Researcher: The target is a NUDIX hydrolase from Listeria: MKRSIHVQAFVYNEKKDEILIVRNRNLAWAFPGGHVEANQTMEEALASIVKEQTNIDIEIESILHCKERRATWEHVCTFVFRAKPVGEMIATSSDDNIFRVKWIPIPLADDLLPIDQLSLNELVRSEGVLYENYT

The starting binder is a nanobody: QLQLVETGGGLVKPGGSLRLSCVVSGFSVRSSWIAWVRQAPGKELEWVSDIIAAIGDIYYADSVKGRFTISTDNAKNTLYLQMSSLKPEDTAVYYCARVRTYDGEPEAYWGQGTQVTVSS

This is the structural model for those sequences.
């Protein structure tokens, strides 16, 4: 059994009421995100992954949601972070595993990316919990 | 209640054309992620094309790119698949599907399908 930490970013553009989503090779739409490497904090991994997948720089704000999945060959903990975009808003991908990157209005995204515990409107309104890194 | 009803299938010769229609009720075609998928006899489901009309996002599988065109008529809440240059390999039951992401995978709710047969 392999244990791993994954991170995802709820990157919210408040001015346009849009979020940043990616479409991966299995054709599913998802939050930008991926695996945290052994030598990274979650903060370092998320910033790097979002930059590679979307070309968007982010400021991480809080943890909104934590999911756990235990299967035969893997045990994965996923942390969903609230983040805001900083700088350029043009989204493109340099990650070979990302087929498409889009800014999507919240009402439309809610149909694409149902989260089991919270709707996207609830995520917009949620402050989350403080993330602290003592490295 | 969600309903998707596919029509327009039939028998056609190689090189021919067909237009499939999917009349949708219970949700908006314009603001939904909606797809055409197909299943040939004895084969797994194949993703053919999908659209999110509200943002102008369209996908085609490599096997149909350049030959098939997906579109919507938002006033009639209807999805279309215009198929041209049809090949025997396109023979399948074609389904219209509303798609969502569940647990990192695409998950679809679809209708009963319409049969397309391409043969001499």
């Amino acid at each position: 059994m392999k244990r791993s930490i994954h991170v995802q970013a709820f990157v919210y553009n408040e001015k346009k009421d849009e979020i940043l989503i990616v479409r991966n090779r299995n054709l599913a739409w998802a939050f930008p995100g991926g695996h945290v490497e052994a030598n990274q904090t979650m903060e370092e991994a998320l910033a790097s992954i979002v930059k590679e997948q979307t070309n968007i720089d982010i400021e991480i704000e809080s943890i909104l949601h934590c999911k756990e999945r235990r299967a035969t060959w893997e045990h994965v903990c996923t942390f969903v972070f609230r983040a805001k975009p900083v700088g350029e808003m043009i989204a493109t991908s340099s990650d070979d595993n990302i087929f498409r990157v889009k800014w999507i209005p919240i009402p439309l995204a809610d149909d694409l990316l149902p989260i089991d515990q919270l709707s996207l409107n609830e995520l917009v309104r949620s402050e989350g919990v403080l993330y602290e890194n003592y490295t | 209640q969600l309903q998707l009803v596919e029509t327009g299938g039939g028998l056609v010769k190689p090189g021919g054309s067909l237009r499939l229609s999917c009349v949708v009720s219970g949700f908006s075609v314009r603001s939904s992620w909606i797809a055409w998928v197909r299943q040939a006899p004895g084969k797994e489901l194949e993703w053919v094309s999908d659209i999110i009309a509200a943002i102008g996002d369209i996908y085609y599988a490599d096997s149909v790119k350049g030959r098939f065109t997906i579109s919507t008529d938002n006033a009639k809440n209807t999805l279309y698949l215009q198929m041209s240059s049809l090949k025997p390999e396109d023979t399948a039951v074609y389904y219209c599907a509303r798609v969502r992401t569940y647990d990192g995978e695409p998950e679809a709710y679809w209708g009963q399908g319409t049969q397309v047969t391409v043969s001499s």

Where do they meet?

Modeller: The site includes target strand residues R23, L27, A28, W29, F99, R100 and K102, a helix carrying L108, D111 and L112, and the loop from L113 to D116. All three binder CDRs reach it, as does framework W47. Numbering is sequential along each chain, not an antibody scheme. Every structure and effect described here is computed rather than measured.

Researcher: Tell me what W33Y+Y102H does to affinity for the target.

Modeller: Lowers it in the prediction, so the start remains the current lead. In CDR1, Y33 keeps tryptophan's packing against target R23, W29 and L112 and adds a hydrogen bond to R23. In CDR3, H102 only grazes target I115. Packing on target L27 and A28 by binder Y59 and P106 disappears, which may outweigh the gains.

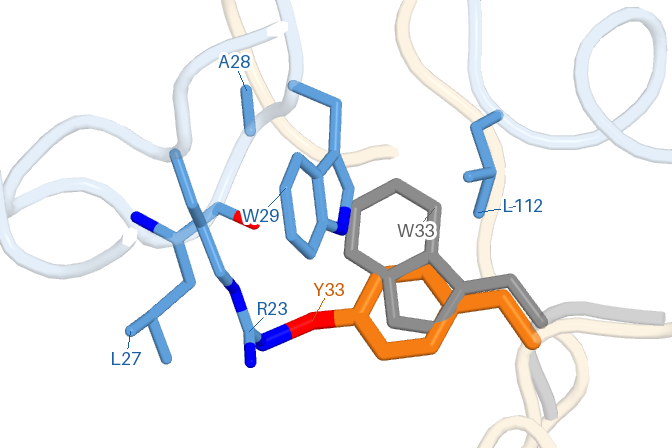
W33Y near target R23, W29 and L112, with the old side chain gray, the new orange and target residues blue. The close-ups each come from a single predicted structure, whose polar contacts are dashed; the text goes by what most predictions agree on, which may be fewer bonds.

Researcher: Is T101E+P106A tolerated without loss of affinity?

Modeller: No, predicted affinity falls sharply. In CDR3, T101 hydrogen-bonds to the backbone of target W29 and L112, while P106 rests on target A28. The variant has no reliable pose, so a poor fit for the longer, charged glutamate is only a guess.

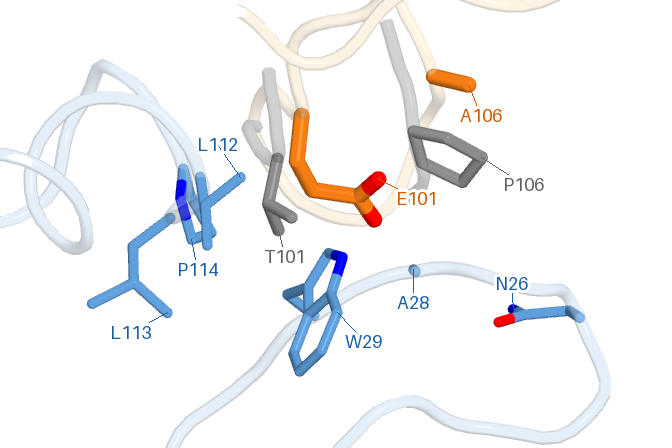
T101E+P106A near target A28, W29 and L112.

Researcher: What consequence does S31D+W33N have for binding?

Modeller: Predicted binding becomes stronger, making this design the current lead. Binder position 31 still just brushes target L108 and D111, while N33 trades aromatic packing for hydrogen bonds to target R23 and W29. CDR3 also gains packing and a backbone hydrogen bond with target P114. Neither replacement can be credited alone.

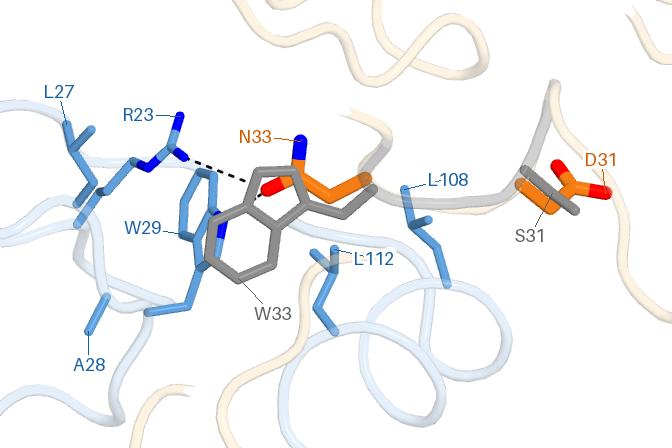
S31D+W33N near target R23, W29 and L108.

Researcher: How does P106L look for binding?

Modeller: Promising: modelled binding improves, and L106 joins the current lead. Proline touches target A28, whereas leucine also reaches target L27. The larger hydrophobic side chain plausibly covers this patch better, although binder D103 loses contacts with the target loop.

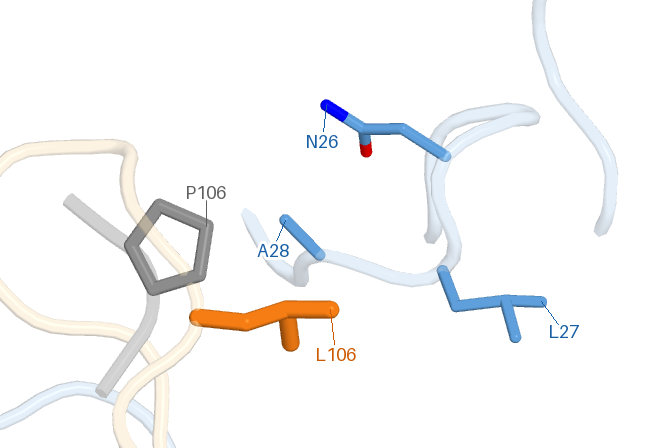
P106L near target L27 and A28.

Researcher: Up, down, or flat: binding after I52Y+T101W?

Modeller: Far down, as predicted. In CDR2, Y52 gains a hydrogen bond to the backbone of target L108 but loses isoleucine's packing on target W29. W101 gives up threonine's bonds to target W29 and L112, bonding to I115 instead. Either ring may be too bulky there.

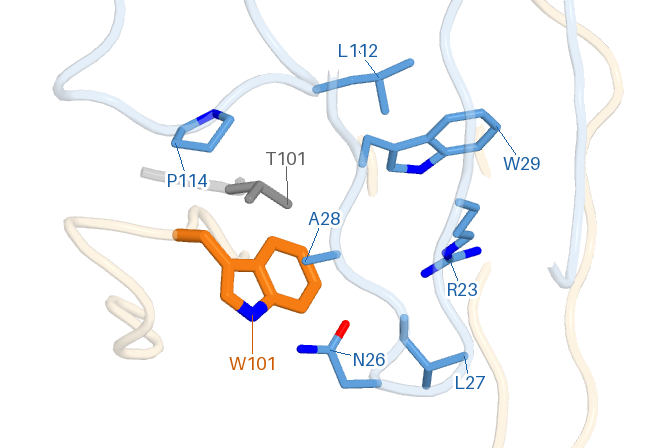
T101W near target A28, W29 and L112.

Researcher: Tell me what I52W+Y59D does to affinity.

Modeller: Lowers it greatly in the model. W52 reaches further across the target, and D59, also in CDR2, swaps packing on target L27 and F99 for salt bridges to target R100 and K102. But the pose shifts, and binder I58 and T101 lose backbone hydrogen bonds, perhaps costing more than the new contacts supply.

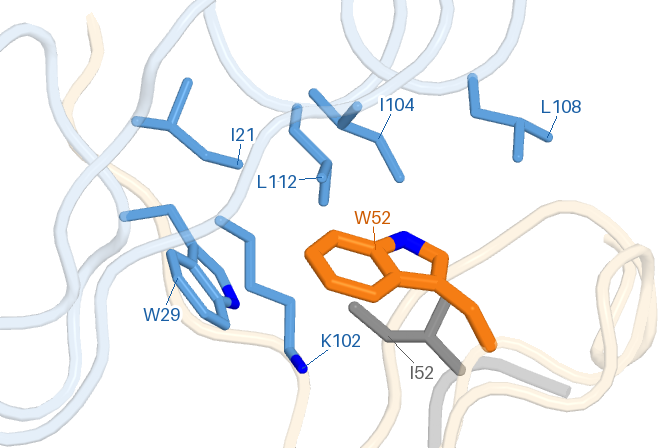
I52W near target I21, W29, I104 and L112.

Researcher: Is R100N+Y102N tolerated without loss of affinity?

Modeller: No, much of the expected affinity is lost. In the current lead, binder R100 lies against target D111 and P114, and Y102 against target P114 and D116, hydrogen-bonding to the latter. Asparagines may be too small to cover this surface, but there is no dependable pose to check.

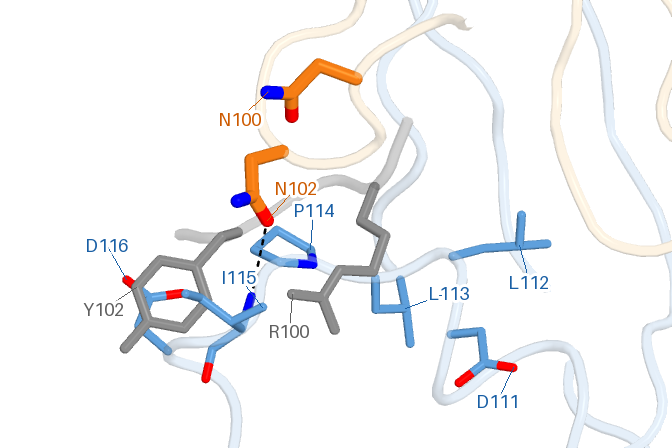
R100N+Y102N near target D111, P114 and D116.

Researcher: What consequence does S28T have for binding?

Modeller: Essentially none is predicted, and the current lead stays. Neither serine nor threonine at this CDR1 position makes a lasting contact with the target.

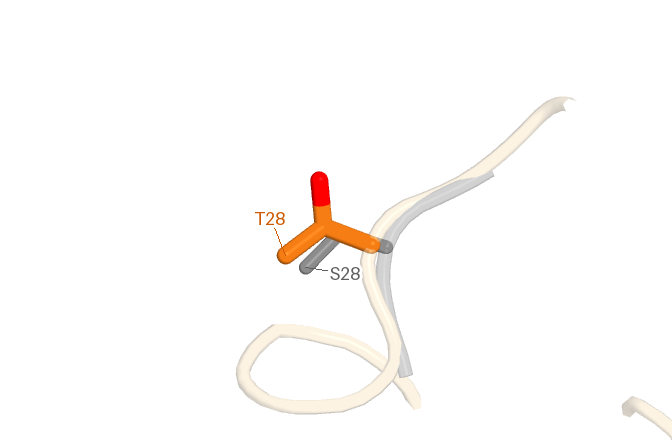
S28T, with no target residue close enough to draw.

Researcher: How does R100Y look for binding?

Modeller: Unremarkable, with computed binding about unchanged, so arginine stays. Tyrosine keeps the contact with target P114 and leans on target L112 instead of D111. This suggests that binder position 100 contributes packing more than charge.

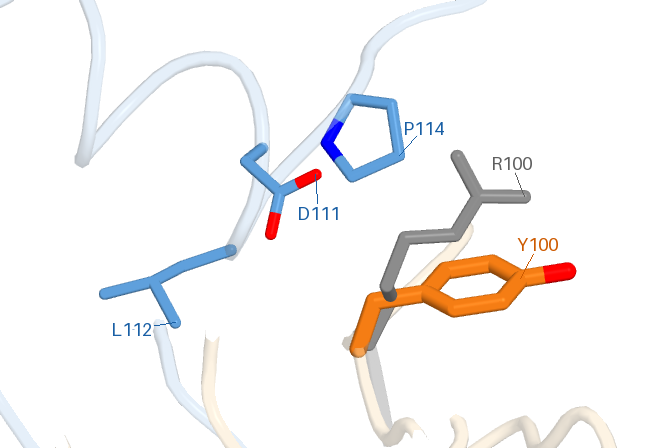
R100Y near target D111, L112 and P114.

Researcher: Up, down, or flat: binding after D50E+Y59G?

Modeller: Steeply down in the prediction. In CDR2, E50 keeps the salt bridge to target R23 and adds one to target R100, but glycine cannot replace tyrosine's packing on target L27 and F99. The missing ring is a plausible cause, though the longer acid could contribute.

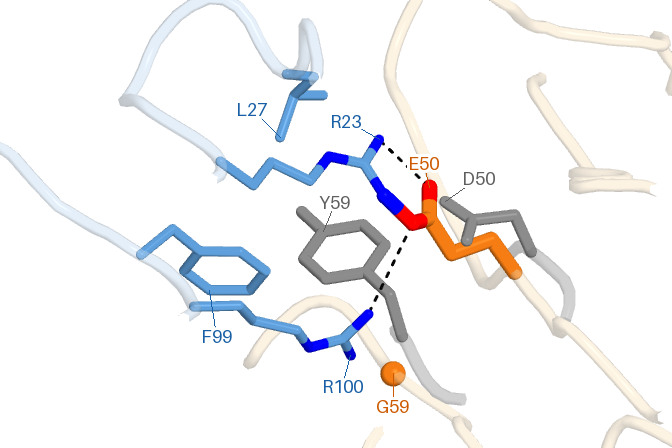
D50E+Y59G near target R23, L27, F99 and R100.

Researcher: Tell me what T101W alone does to affinity.

Modeller: Lowers predicted affinity sharply. Threonine's hydrogen bonds to the backbone of target W29 and L112 again give way to one with target I115. The ring settles on target L27 and A28, which binder L106 no longer touches. This isolates position 101 and suggests that it needs a small side chain able to bond to backbone.

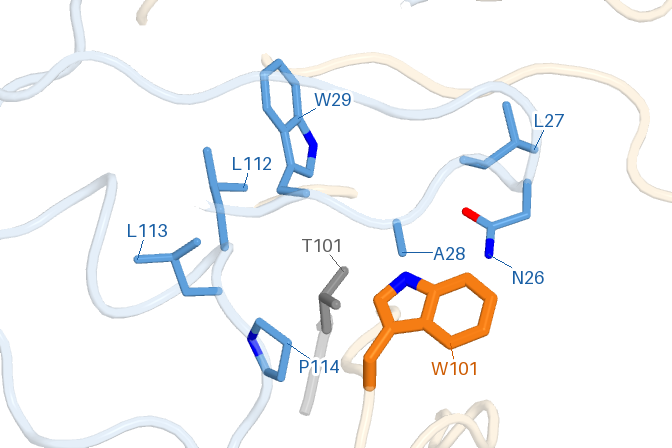
T101W near target L27, A28 and P114.

Researcher: Is N33W+Y102H tolerated without loss of affinity?

Modeller: Yes, and predicted affinity even improves, so this becomes the current lead. W33 exchanges asparagine's hydrogen bond to target R23 for broader packing over target A28, W29 and L112. H102 preserves tyrosine's contacts with target P114 and D116, and binder D103 regains its backbone bond to P114. Paired designs improve both on removing and on restoring W33, so its own contribution is unclear.

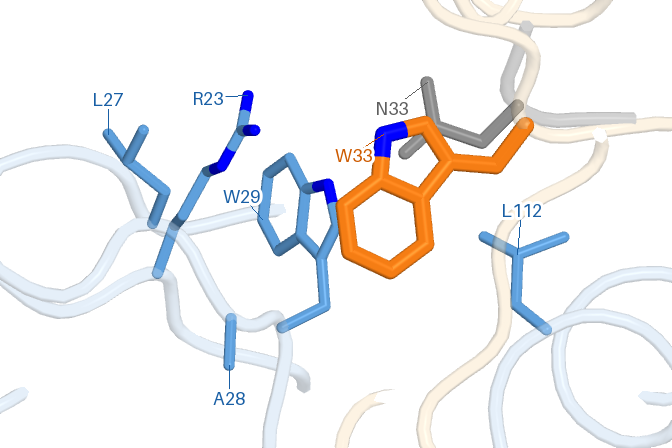
N33W near target R23, A28, W29 and L112.

Researcher: What consequence does I58E have for binding?

Modeller: Modelled binding is about unchanged, and isoleucine stays. This CDR2 residue hydrogen-bonds to target R100 through its backbone, which glutamate can do too.

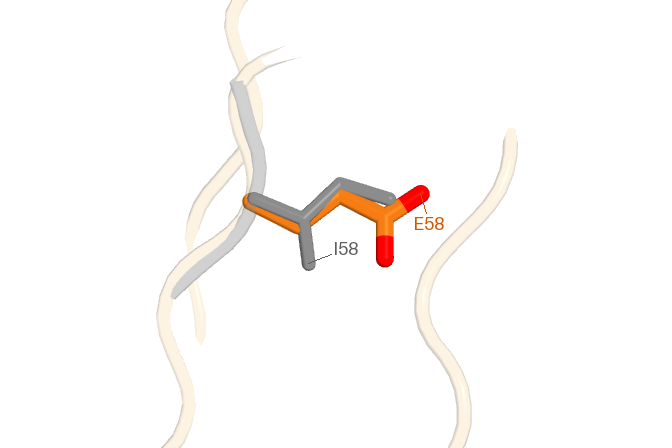
I58E, with no target residue close enough to draw.

Researcher: How does I52W+R100F look for binding?

Modeller: Poor; predicted binding deteriorates. W52 adds target I21 and I104 to isoleucine's contacts, while F100 sits on target L112 rather than P114. Binder H102 and D103 lose hydrogen bonds to the target loop, so a looser hold there may outweigh the extra packing.

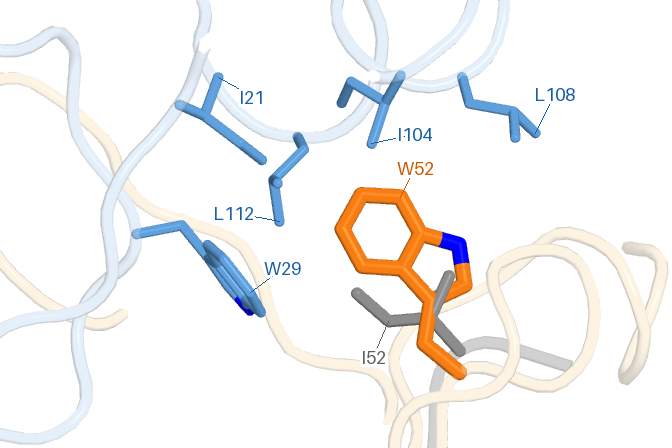
I52W near target I21, W29, I104 and L108.

Researcher: Up, down, or flat: binding after I55Y+T101R?

Modeller: Down by a wide margin in the model. In CDR2, I55 rests against target K102 and I104, but the variant cannot be placed with confidence, so its contacts offer no explanation. Arginine fitting badly where threonine meets the target backbone would agree with T101W.

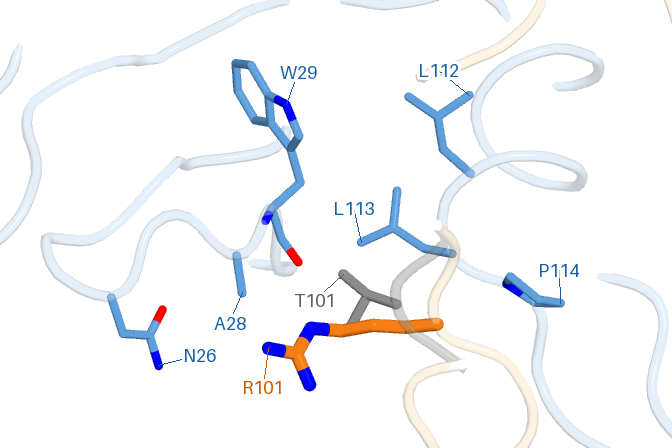
T101R laid onto the earlier design's pose, near target W29, L112 and L113.

Researcher: Tell me what T101V+H102R does to affinity.

Modeller: Lowers computed affinity severely. Valine matches threonine's size but lacks its hydroxyl: the bond to target W29 vanishes, and the backbone pairing moves from target L112 to D111. R102 leaves target P114 and D116 for a salt bridge with D111. Small size alone may not suffice at 101, although arginine could share the blame.

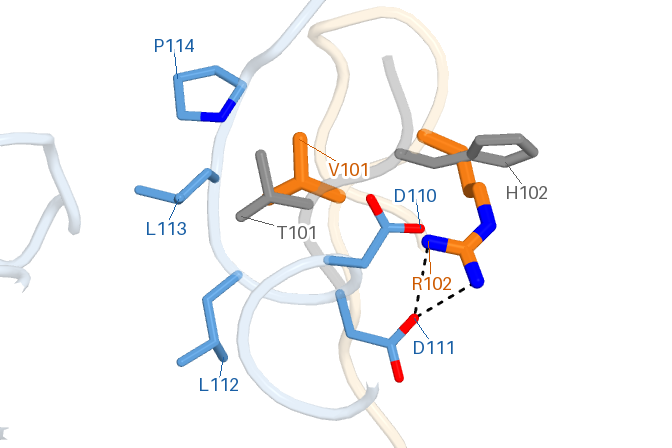
T101V+H102R near target D111, L112 and P114, with the old binder laid onto the new pose.

Researcher: Is I52L+D57F tolerated without loss of affinity?

Modeller: No, the predicted loss is large. L52 retains target L108 but lets go of target W29 and L112. In CDR2, F57 still lies against target R100 and K102 but cannot form aspartate's salt bridges with them. Both losses could matter.

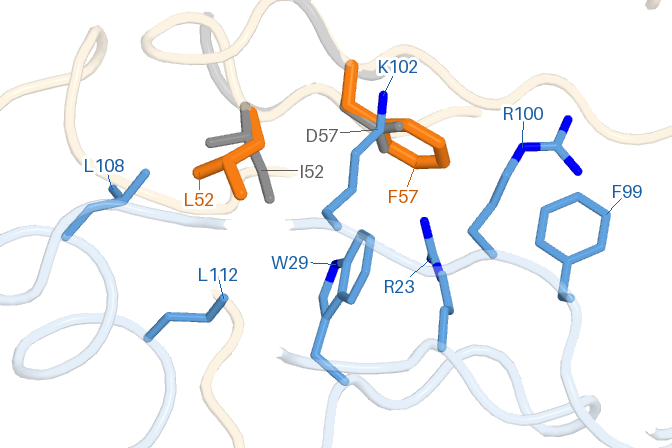
I52L+D57F near target W29, R100, K102 and L108.

Researcher: Which design comes out best overall?

Modeller: The one carrying S31D+Y102H+P106L, with W33 restored: QLQLVETGGGLVKPGGSLRLSCVVSGFSVRDSWIAWVRQAPGKELEWVSDIIAAIGDIYYADSVKGRFTISTDNAKNTLYLQMSSLKPEDTAVYYCARVRTHDGELEAYWGQGTQVTVSS

Its predicted binding is far better than the start's, and its interface is modelled with confidence.

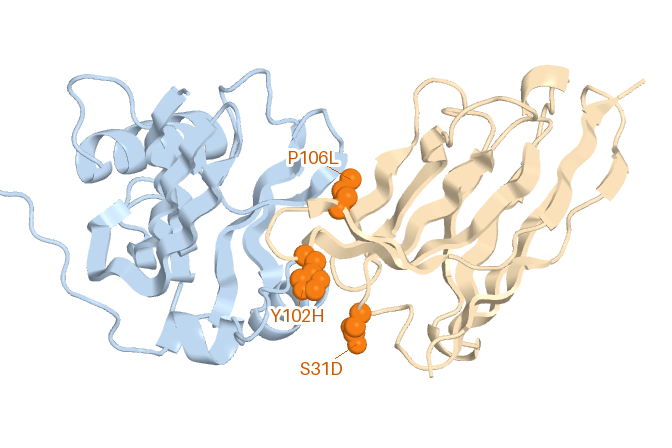
The final complex, target pale blue and binder pale orange, with side chains that differ from the start as orange spheres.

Researcher: What does this target want from a binder?

Modeller: The predictions favor a small hydrogen-bonding threonine at binder position 101, against the backbone of target W29 and L112. Around it they favor hydrophobic packing: binder W33 and I52 on those same residues, Y59 on target L27 and F99, and leucine over proline at 106, beside target A28. Asparagine also appears workable at 33.

The best design pairs binder D50 with target R23, binder D57 with target R100 and K102, and binder R98 with target D111. Along the target's P114 to D116 stretch, the predictions accept arginine or tyrosine at binder 100 and histidine or tyrosine at 102.

They argue most clearly against bulk at 101. With less certainty, because those replacements come in pairs, they also disfavor a charge or a missing hydroxyl there, replacing I52, removing the ring at 59 or the acid at 57, and shrinking 100 and 102 together.